The binder covers a patch of ribosomal protein uL6 where helices meet strands and loops. Methionine and leucine side chains make part of this surface greasy, with polar and charged groups around them. The binder is a 64-residue miniprotein that presents two helices and their connecting loop.

Target sequence: MSRIGKRPIEIPSGVKVEFSDSVLTIEGPKGKLSRQVMDGVSLEITPSSIEVKRADDGLKARSAHGLTRTLVNNMVVGVTKGFERALEINGVGYRAEAKGDVLNLSLGYSHPINYALPAGIIVEVDKMTKLVVKGIDKELVGQTAAKIRSFRGPEPYKGKGIKYADEKILRKAGKTGKK

Starting binder, the first lead: GEDDSEEERERRDRRRRMVEALERALRKLEKQGIDPESEDFDDLLEEYYMKYFRELEREYRRRQ

Predicted structure:
């Protein structure tokens, strides 16, 4: 079977799937997501699986098939396990605090940043410097993490700022001579 | 309700924007020389698709 004809997506226990009028709705323990399915693909839904089908073997149809399968799988994962993206803050005096749906950041600017979190997003903060962005919508989690990092990205000399926890920082040798 | 046809038209128009986003993503990957059979293709396609779909949705909302 070709790459774009991948196996059906398993529907875990506790997950309900409904497809009507091109809208796929998936509900699980962590919440509910809905998405329109693009033209050129169709879904075959059984009690235990979702299979994405394509109209032909052309590149566009194969791409639509693969993309749709990926997006549907993300919905199932999101409503069961959720998505997370971890961030770290480096720098003396730099810190974060989550208060309900607002993330407060002290990043060495003249005033703190008060960032209103999108609906469905929770940020957990540990020791004021380790953040985990959580949610059921993979794209929203990623966008939120990127926004938070953008407030002060890591600088190349001391690595101060906000980085993804798994991010490799290329640091410059900035010393001019120590005494 | 009484505006079911309007909702159906909006859903159809959104599906058109989804196809447009896919086409833009494919053209972008082609310009970058990304092999459709490479292991990176699906991840890159998703990334560009979501970028272009967000752009098209923002433009649509501004016109509303």
């Amino acid at each position: 079977m070709s790459r774009i004809g991948k196996r059906p997506i398993e529907i875990p226990s506790g997950v309900k799937v409904e497809f009507s009028d091109s809208v796929l709705t998936i509900e699980g323990p962590k919440g509910k997501l809905s998405r329109q399915v693009m033209d050129g693909v169709s879904l075959e839904i059984t009690p235990s699986s979702i299979e994405v089908k394509r109209a032909d073997d052309g590149l566009k149809a194969r791409s639509a098939h693969g993309l749709t399968r990926t997006l549907v799988n993300n919905m199932v994962v999101g409503v069961t396990k959720g998505f997370e993206r971890a961030l770290e803050i480096n720098g003396v005096g730099y810190r974060a605090e989550a208060k309900g749906d607002v993330l407060n950041l002290s990043l060495g600017y003249s005033h703190p940043i008060n960032y209103a979190l999108p609906a469905g997003i929770i940020v957990e903060v540990d020791k004021m410097t380790k953040l985990v962005v959580k949610g059921i919508d993979k794209e929203l989690v990623g966008q939120t993490a990127a926004k938070i990092r953008s407030f002060r990205g890591p600088e190349p000399y001391k690595g101060k700022g906000i980085k993804y926890a798994d991010e490799k920082i290329l640091r410059k040798a900035g010393k001019t001579g120590k005494k | 309700g009484e505006d079911d046809s309007e909702e159906e038209r909006e859903r159809r128009d959104r599906r058109r924007r989804m196809v447009e986003a896919l086409e833009r993503a494919l053209r972008k990957l082609e310009k970058q020389g990304i092999d459709p059979e490479s292991e990176d293709f699906d991840d890159l396609l998703e990334e560009y698709y979501m970028k272009y779909f967000r752009e098209l949705e923002r433009e649509y909302r501004r016109r509303q």

Every structure here, and every gain, loss or tie, is computed rather than measured. All mutations are in the binder.

## Trial 1

What does M18->L + L26->I + D42->S do? Predicted binding is essentially unchanged. On helix 1, L18 keeps methionine's packing against target Q36 and M38 but loses V37, while I26 adds target L59 to K60 and S63. Position 42 makes no steady contact either way. These hydrophobic swaps seem tolerated, but the current lead stays.

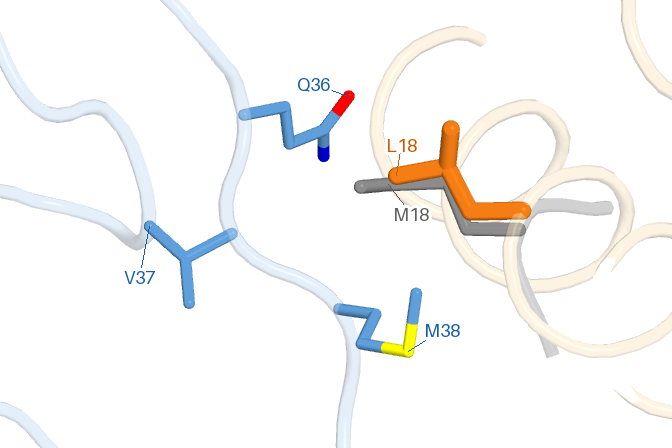
M18->L beside target Q36, V37 and M38, with the old side chain gray, the new one orange and target residues blue. In every panel, a dashed line is a polar contact in that particular model; the text counts only contacts that most of the models share.

## Trial 2

How does E23->Q + L45->N + Y49->I fare? Predicted affinity decreases sharply, and the model cannot place the binder reliably. In the current lead, E23 forms a salt bridge with target K60, L45 rests on target S63, and Y49 lies against target M38 and L67. Losing a charge, a greasy side chain or an aromatic ring could each matter.

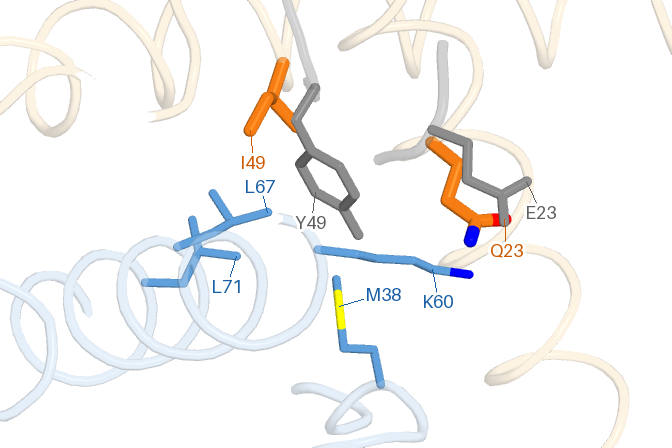
Y49->I and E23->Q overlaid on the lead's pose, with target M38, K60, L67 and L71.

## Trial 3

What follows from E37->P + F41->H + R54->E? Predicted binding is reduced. Proline removes the loop's salt bridge to target R62, and E54 loses arginine's packing on target Q143. Position 41 grazes target S63 before and after. Either lost contact, or a stiffer loop, might be responsible.

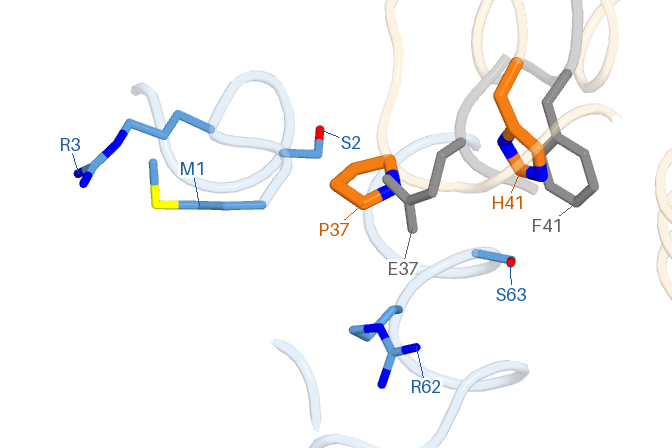
E37->P and F41->H near target S2, R62 and S63.

## Trial 4

What about P36->G + S38->P + R54->L? There is a large decrease in predicted affinity. G36 gives up proline's contact with target L59, P38 only brushes target S2, and L54 still packs on target Q143. Glycine loosens a backbone and proline restricts it, so a reshaped loop is a plausible cause.

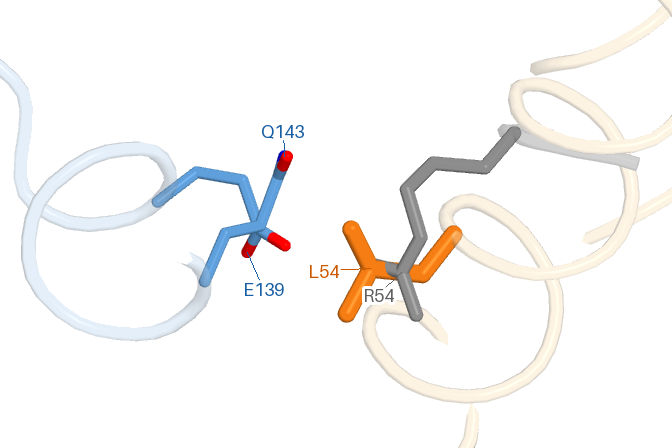
R54->L with target E139 and Q143.

## Trial 5

Does V19->L + E37->D change anything? Predicted affinity holds about level, and the current lead is kept. Position 19 merely grazes the target, at K60 before and D39 after. The shorter D37 trades the salt bridge with target R62 for a hydrogen bond to the backbone of target M1, suggesting that the bridge is replaceable.

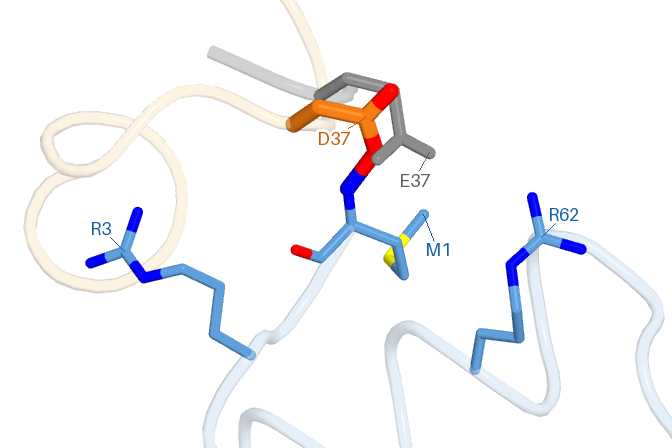
E37->D with target M1, R3 and R62.

## Trial 6

Where does L22->V + R54->E lead? Predicted binding is greatly reduced, with no dependable pose. L22 on helix 1 packs against target M38 and A64, which the shorter valine may struggle to reach. R54->E also appeared in the milder loss of trial 3, casting suspicion on V22 without isolating it.

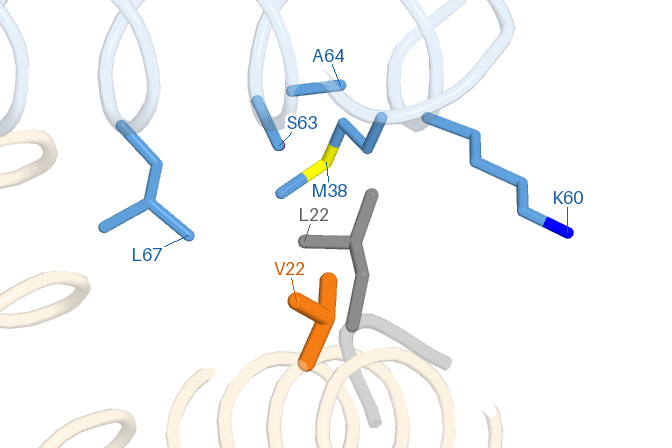
L22->V among target M38, K60, S63, A64 and L67.

## Trial 7

What happens with S38->A + Y49->L? Predicted affinity decreases steeply, and the binder's placement becomes uncertain. Binder S38 has no steady target contact, so the likelier cause is on helix 2. Leucine is hydrophobic, but lacks the broad ring that Y49 lays against target M38 and L67.

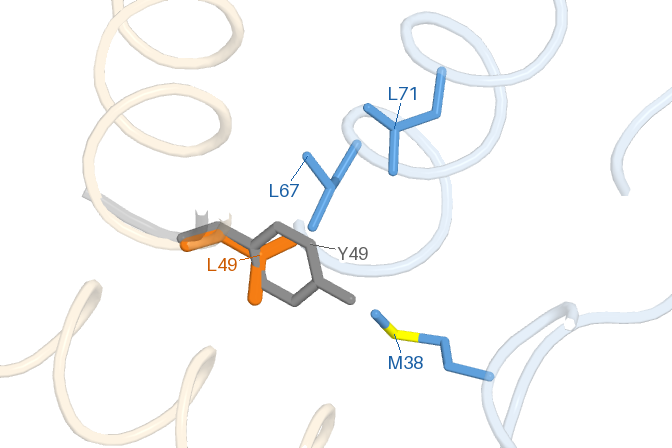
Y49->L overlaid on the lead's pose, with target M38, L67 and L71.

## Trial 8

How does the binder take E37->Y + L45->M + Y49->I? Predicted binding is much reduced, and no trustworthy complex emerges. The mutations remove the charge that pairs with target R62 and alter the side chain on target S63. As in trial 2, though, isoleucine replaces Y49, making the missing ring a shared suspect.

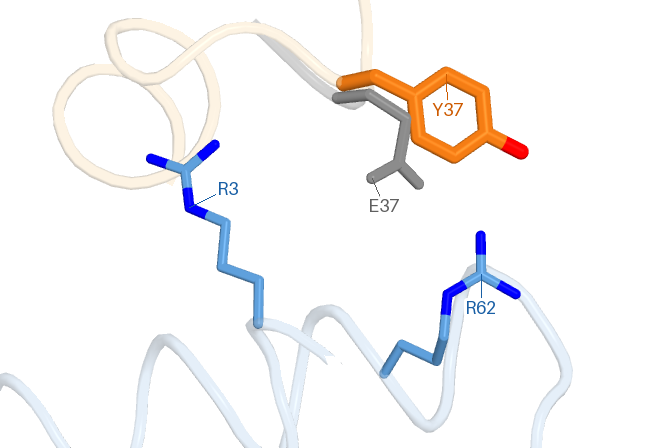
E37->Y overlaid on the lead's pose, with target R3 and R62.

## Trial 9

What comes of R15->N + E37->K + Y49->I? Predicted affinity decreases heavily, leaving the pose unresolved. In the current lead, R15 hydrogen-bonds to target S22 and pairs with target D39, a salt bridge that neutral asparagine cannot make. With the charge at 37 reversed and Y49 gone too, the causes cannot be separated.

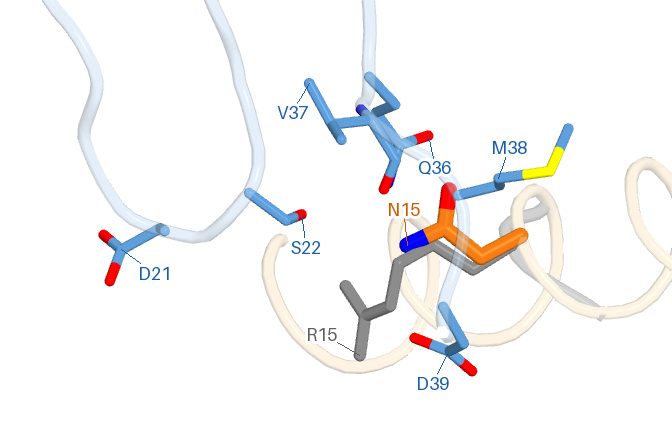
R15->N overlaid on the lead's pose, with target S22, Q36 and D39.

## Trial 10

What is the effect of V19->I + E37->K + E39->H? Predicted binding stays about the same, so the current lead remains. I19 picks up packing on target M38, K37 loses the bridge to target R62, and binder position 39 stays without a steady contact. Unless I19 compensates, that bridge contributes little.

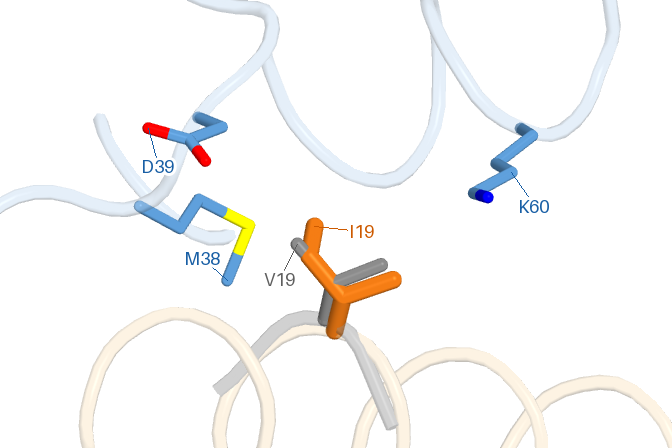
V19->I with target M38, D39 and K60.

## Trial 11

How does E46->K + Y49->A turn out? The decrease in predicted affinity is large, and the model finds no convincing pose. E46 on helix 2 packs on target T70, hydrogen-bonds to N74 and forms a salt bridge with K138. Lysine would probably repel that last partner, while alanine strips away the ring covering target M38 and L67.

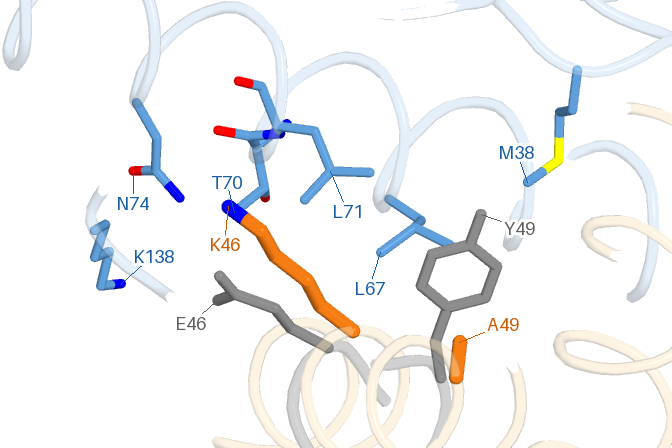
E46->K and Y49->A overlaid on the lead's pose, with target M38, L67, T70, N74 and K138.

## Trial 12

What does R15->K + M18->R bring? Predicted binding is strongly reduced. K15 keeps the bridge to target D39 but loses the hydrogen bond to target S22. R18 abandons methionine's packing on target Q36, V37 and M38 and sits near target R35, where like charges probably repel. Binder R11 also loses its backbone hydrogen bond with target Q36.

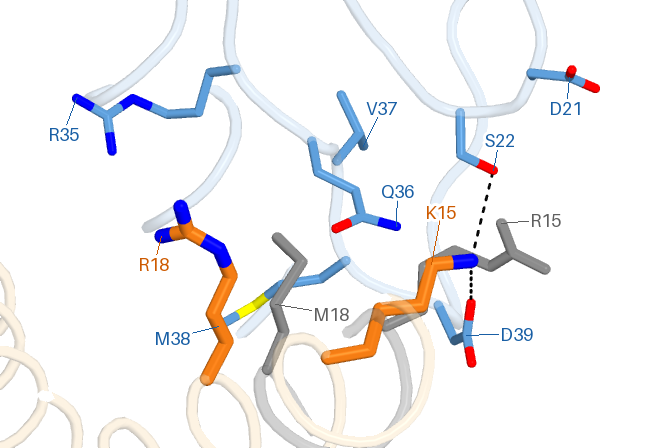
R15->K and M18->R with target S22, R35, Q36, M38 and D39.

## Trial 13

And R11->H + L26->A + E37->R? Predicted affinity decreases. H11 only skims target Q36, the small A26 no longer reaches target K60 and S63, and R37 has no steady partner. Binder L22 gains contact with target L67. Since trial 10 tolerated a positive charge at 37, the helix 1 losses are the likelier explanation.

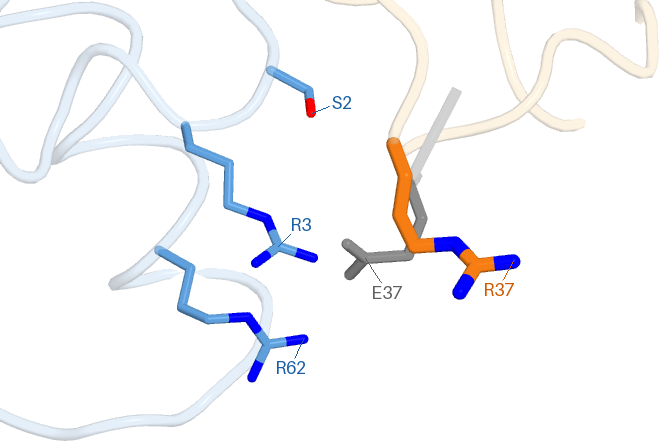
E37->R with target S2, R3 and R62.

## Trial 14

What results from M18->W + V19->R + F41->M? Predicted binding is reduced by a wide margin. W18 retains only target M38, and M41 has no steady contact. R19 gains a salt bridge to target D39 and binder D42 reaches target I4, but the hydrogen bonds from binder R11 and R15 to target Q36 and S22 disappear. Bulky tryptophan may be displacing helix 1.

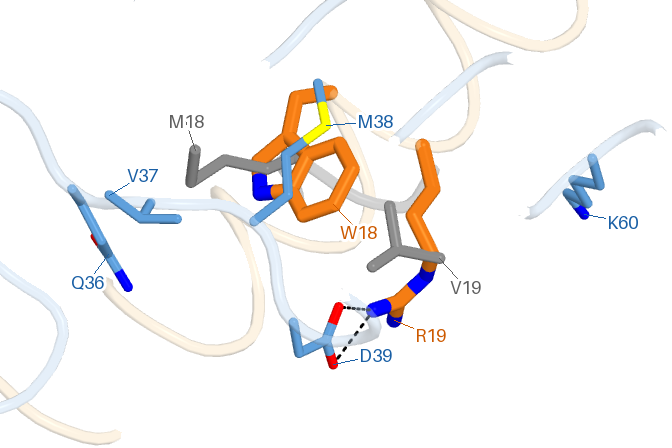
M18->W and V19->R with target Q36, V37, M38, D39 and K60.

## Trial 15

How does F41->T + Y49->L compare? Predicted affinity decreases markedly, with no reliable placement. F41 only brushes target S63, though it could support the binder's fold. The result echoes trial 7, again suggesting that leucine cannot replace tyrosine against target M38 and L67.

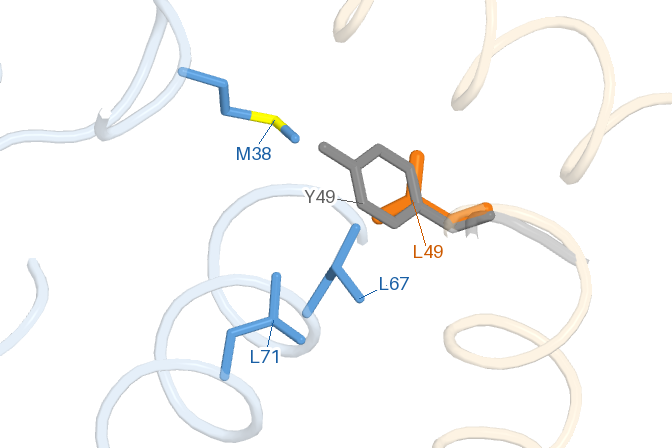
Y49->L overlaid on the lead's pose, with target M38, L67 and L71.

## Trial 16

What happens with D42->A + M50->L? Predicted binding is improved, and this variant becomes the current lead. On helix 2, position 42 has no steady contact before or after, while L50 keeps target E139 but loses L71. The contacts do not explain the gain, although alanine does favor a helix more than aspartate does.

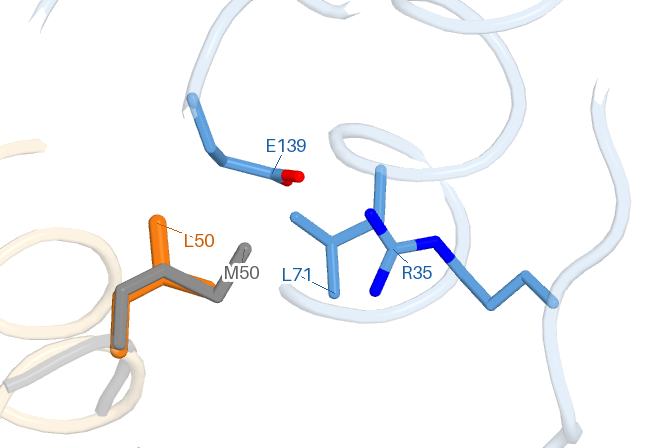
M50->L with target R35, L71 and E139.

## Trial 17

What does R14->E + E23->D + K51->E do? Predicted affinity increases, and these mutations join the current lead. E14 still hydrogen-bonds to target Q36 but no longer packs on it, and binder R15 gains a hydrogen bond there. D23 keeps the salt bridge to target K60 without the packing, and position 51 has no steady contact. The added negative charge may suit the basic target, but no single mutation can be credited.

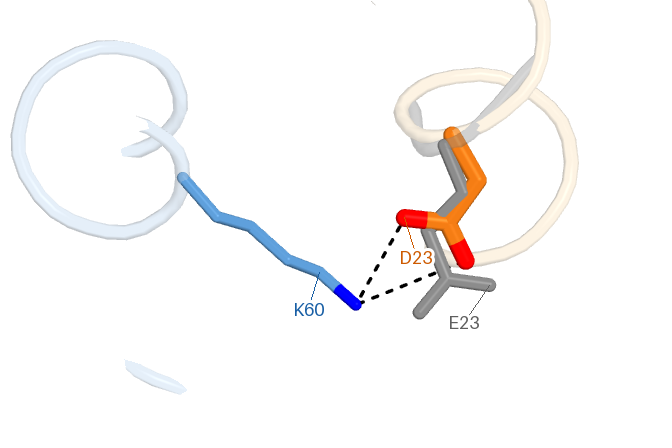
E23->D with target K60.

## What the target wants

The best design carries R14->E + E23->D + D42->A + M50->L + K51->E. Its predicted binding is greatly improved over the start, and its interface is modelled with confidence.

Final binder: GEDDSEEERERRDERRRMVEALDRALRKLEKQGIDPESEDFADLLEEYYLEYFRELEREYRRRQ

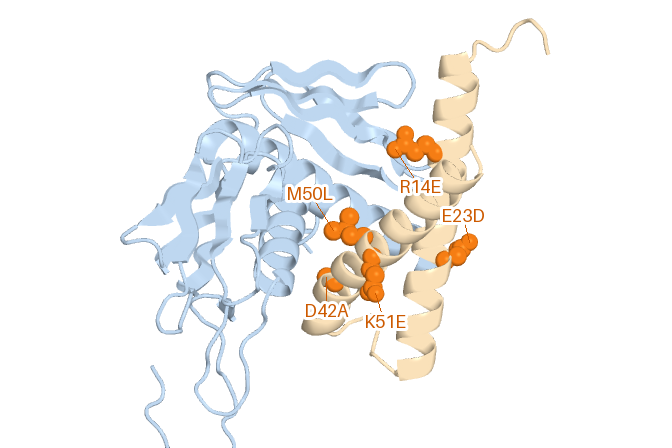
The whole final complex, with the target pale blue, the binder pale orange and the side chains that differ from the start as orange spheres.

The predictions favor a hydrophobic center, with binder Y49 against target M38 and L67. Every variant lacking that tyrosine loses a reliable pose, though each carries other mutations too. Beside it, they favor methionine or leucine at binder position 18, leucine at 22, and leucine or isoleucine at 26.

Around this center, the favored design pairs binder R11 and E14 with target Q36, binder R15 with target S22, Q36 and D39, an acid at binder 23 with target K60, and binder E46 with target N74 and K138. Binder P36, L45, L50 and R54 rest on target L59, S63, E139 and Q143, respectively. Binder position 37 appears more forgiving.

On the evidence of these combined mutations, the predictions argue against aliphatic replacements for binder Y49, arginine or tryptophan at 18, smaller side chains at 22 or 26, a positive charge at 46, and moving prolines and glycines into the loop.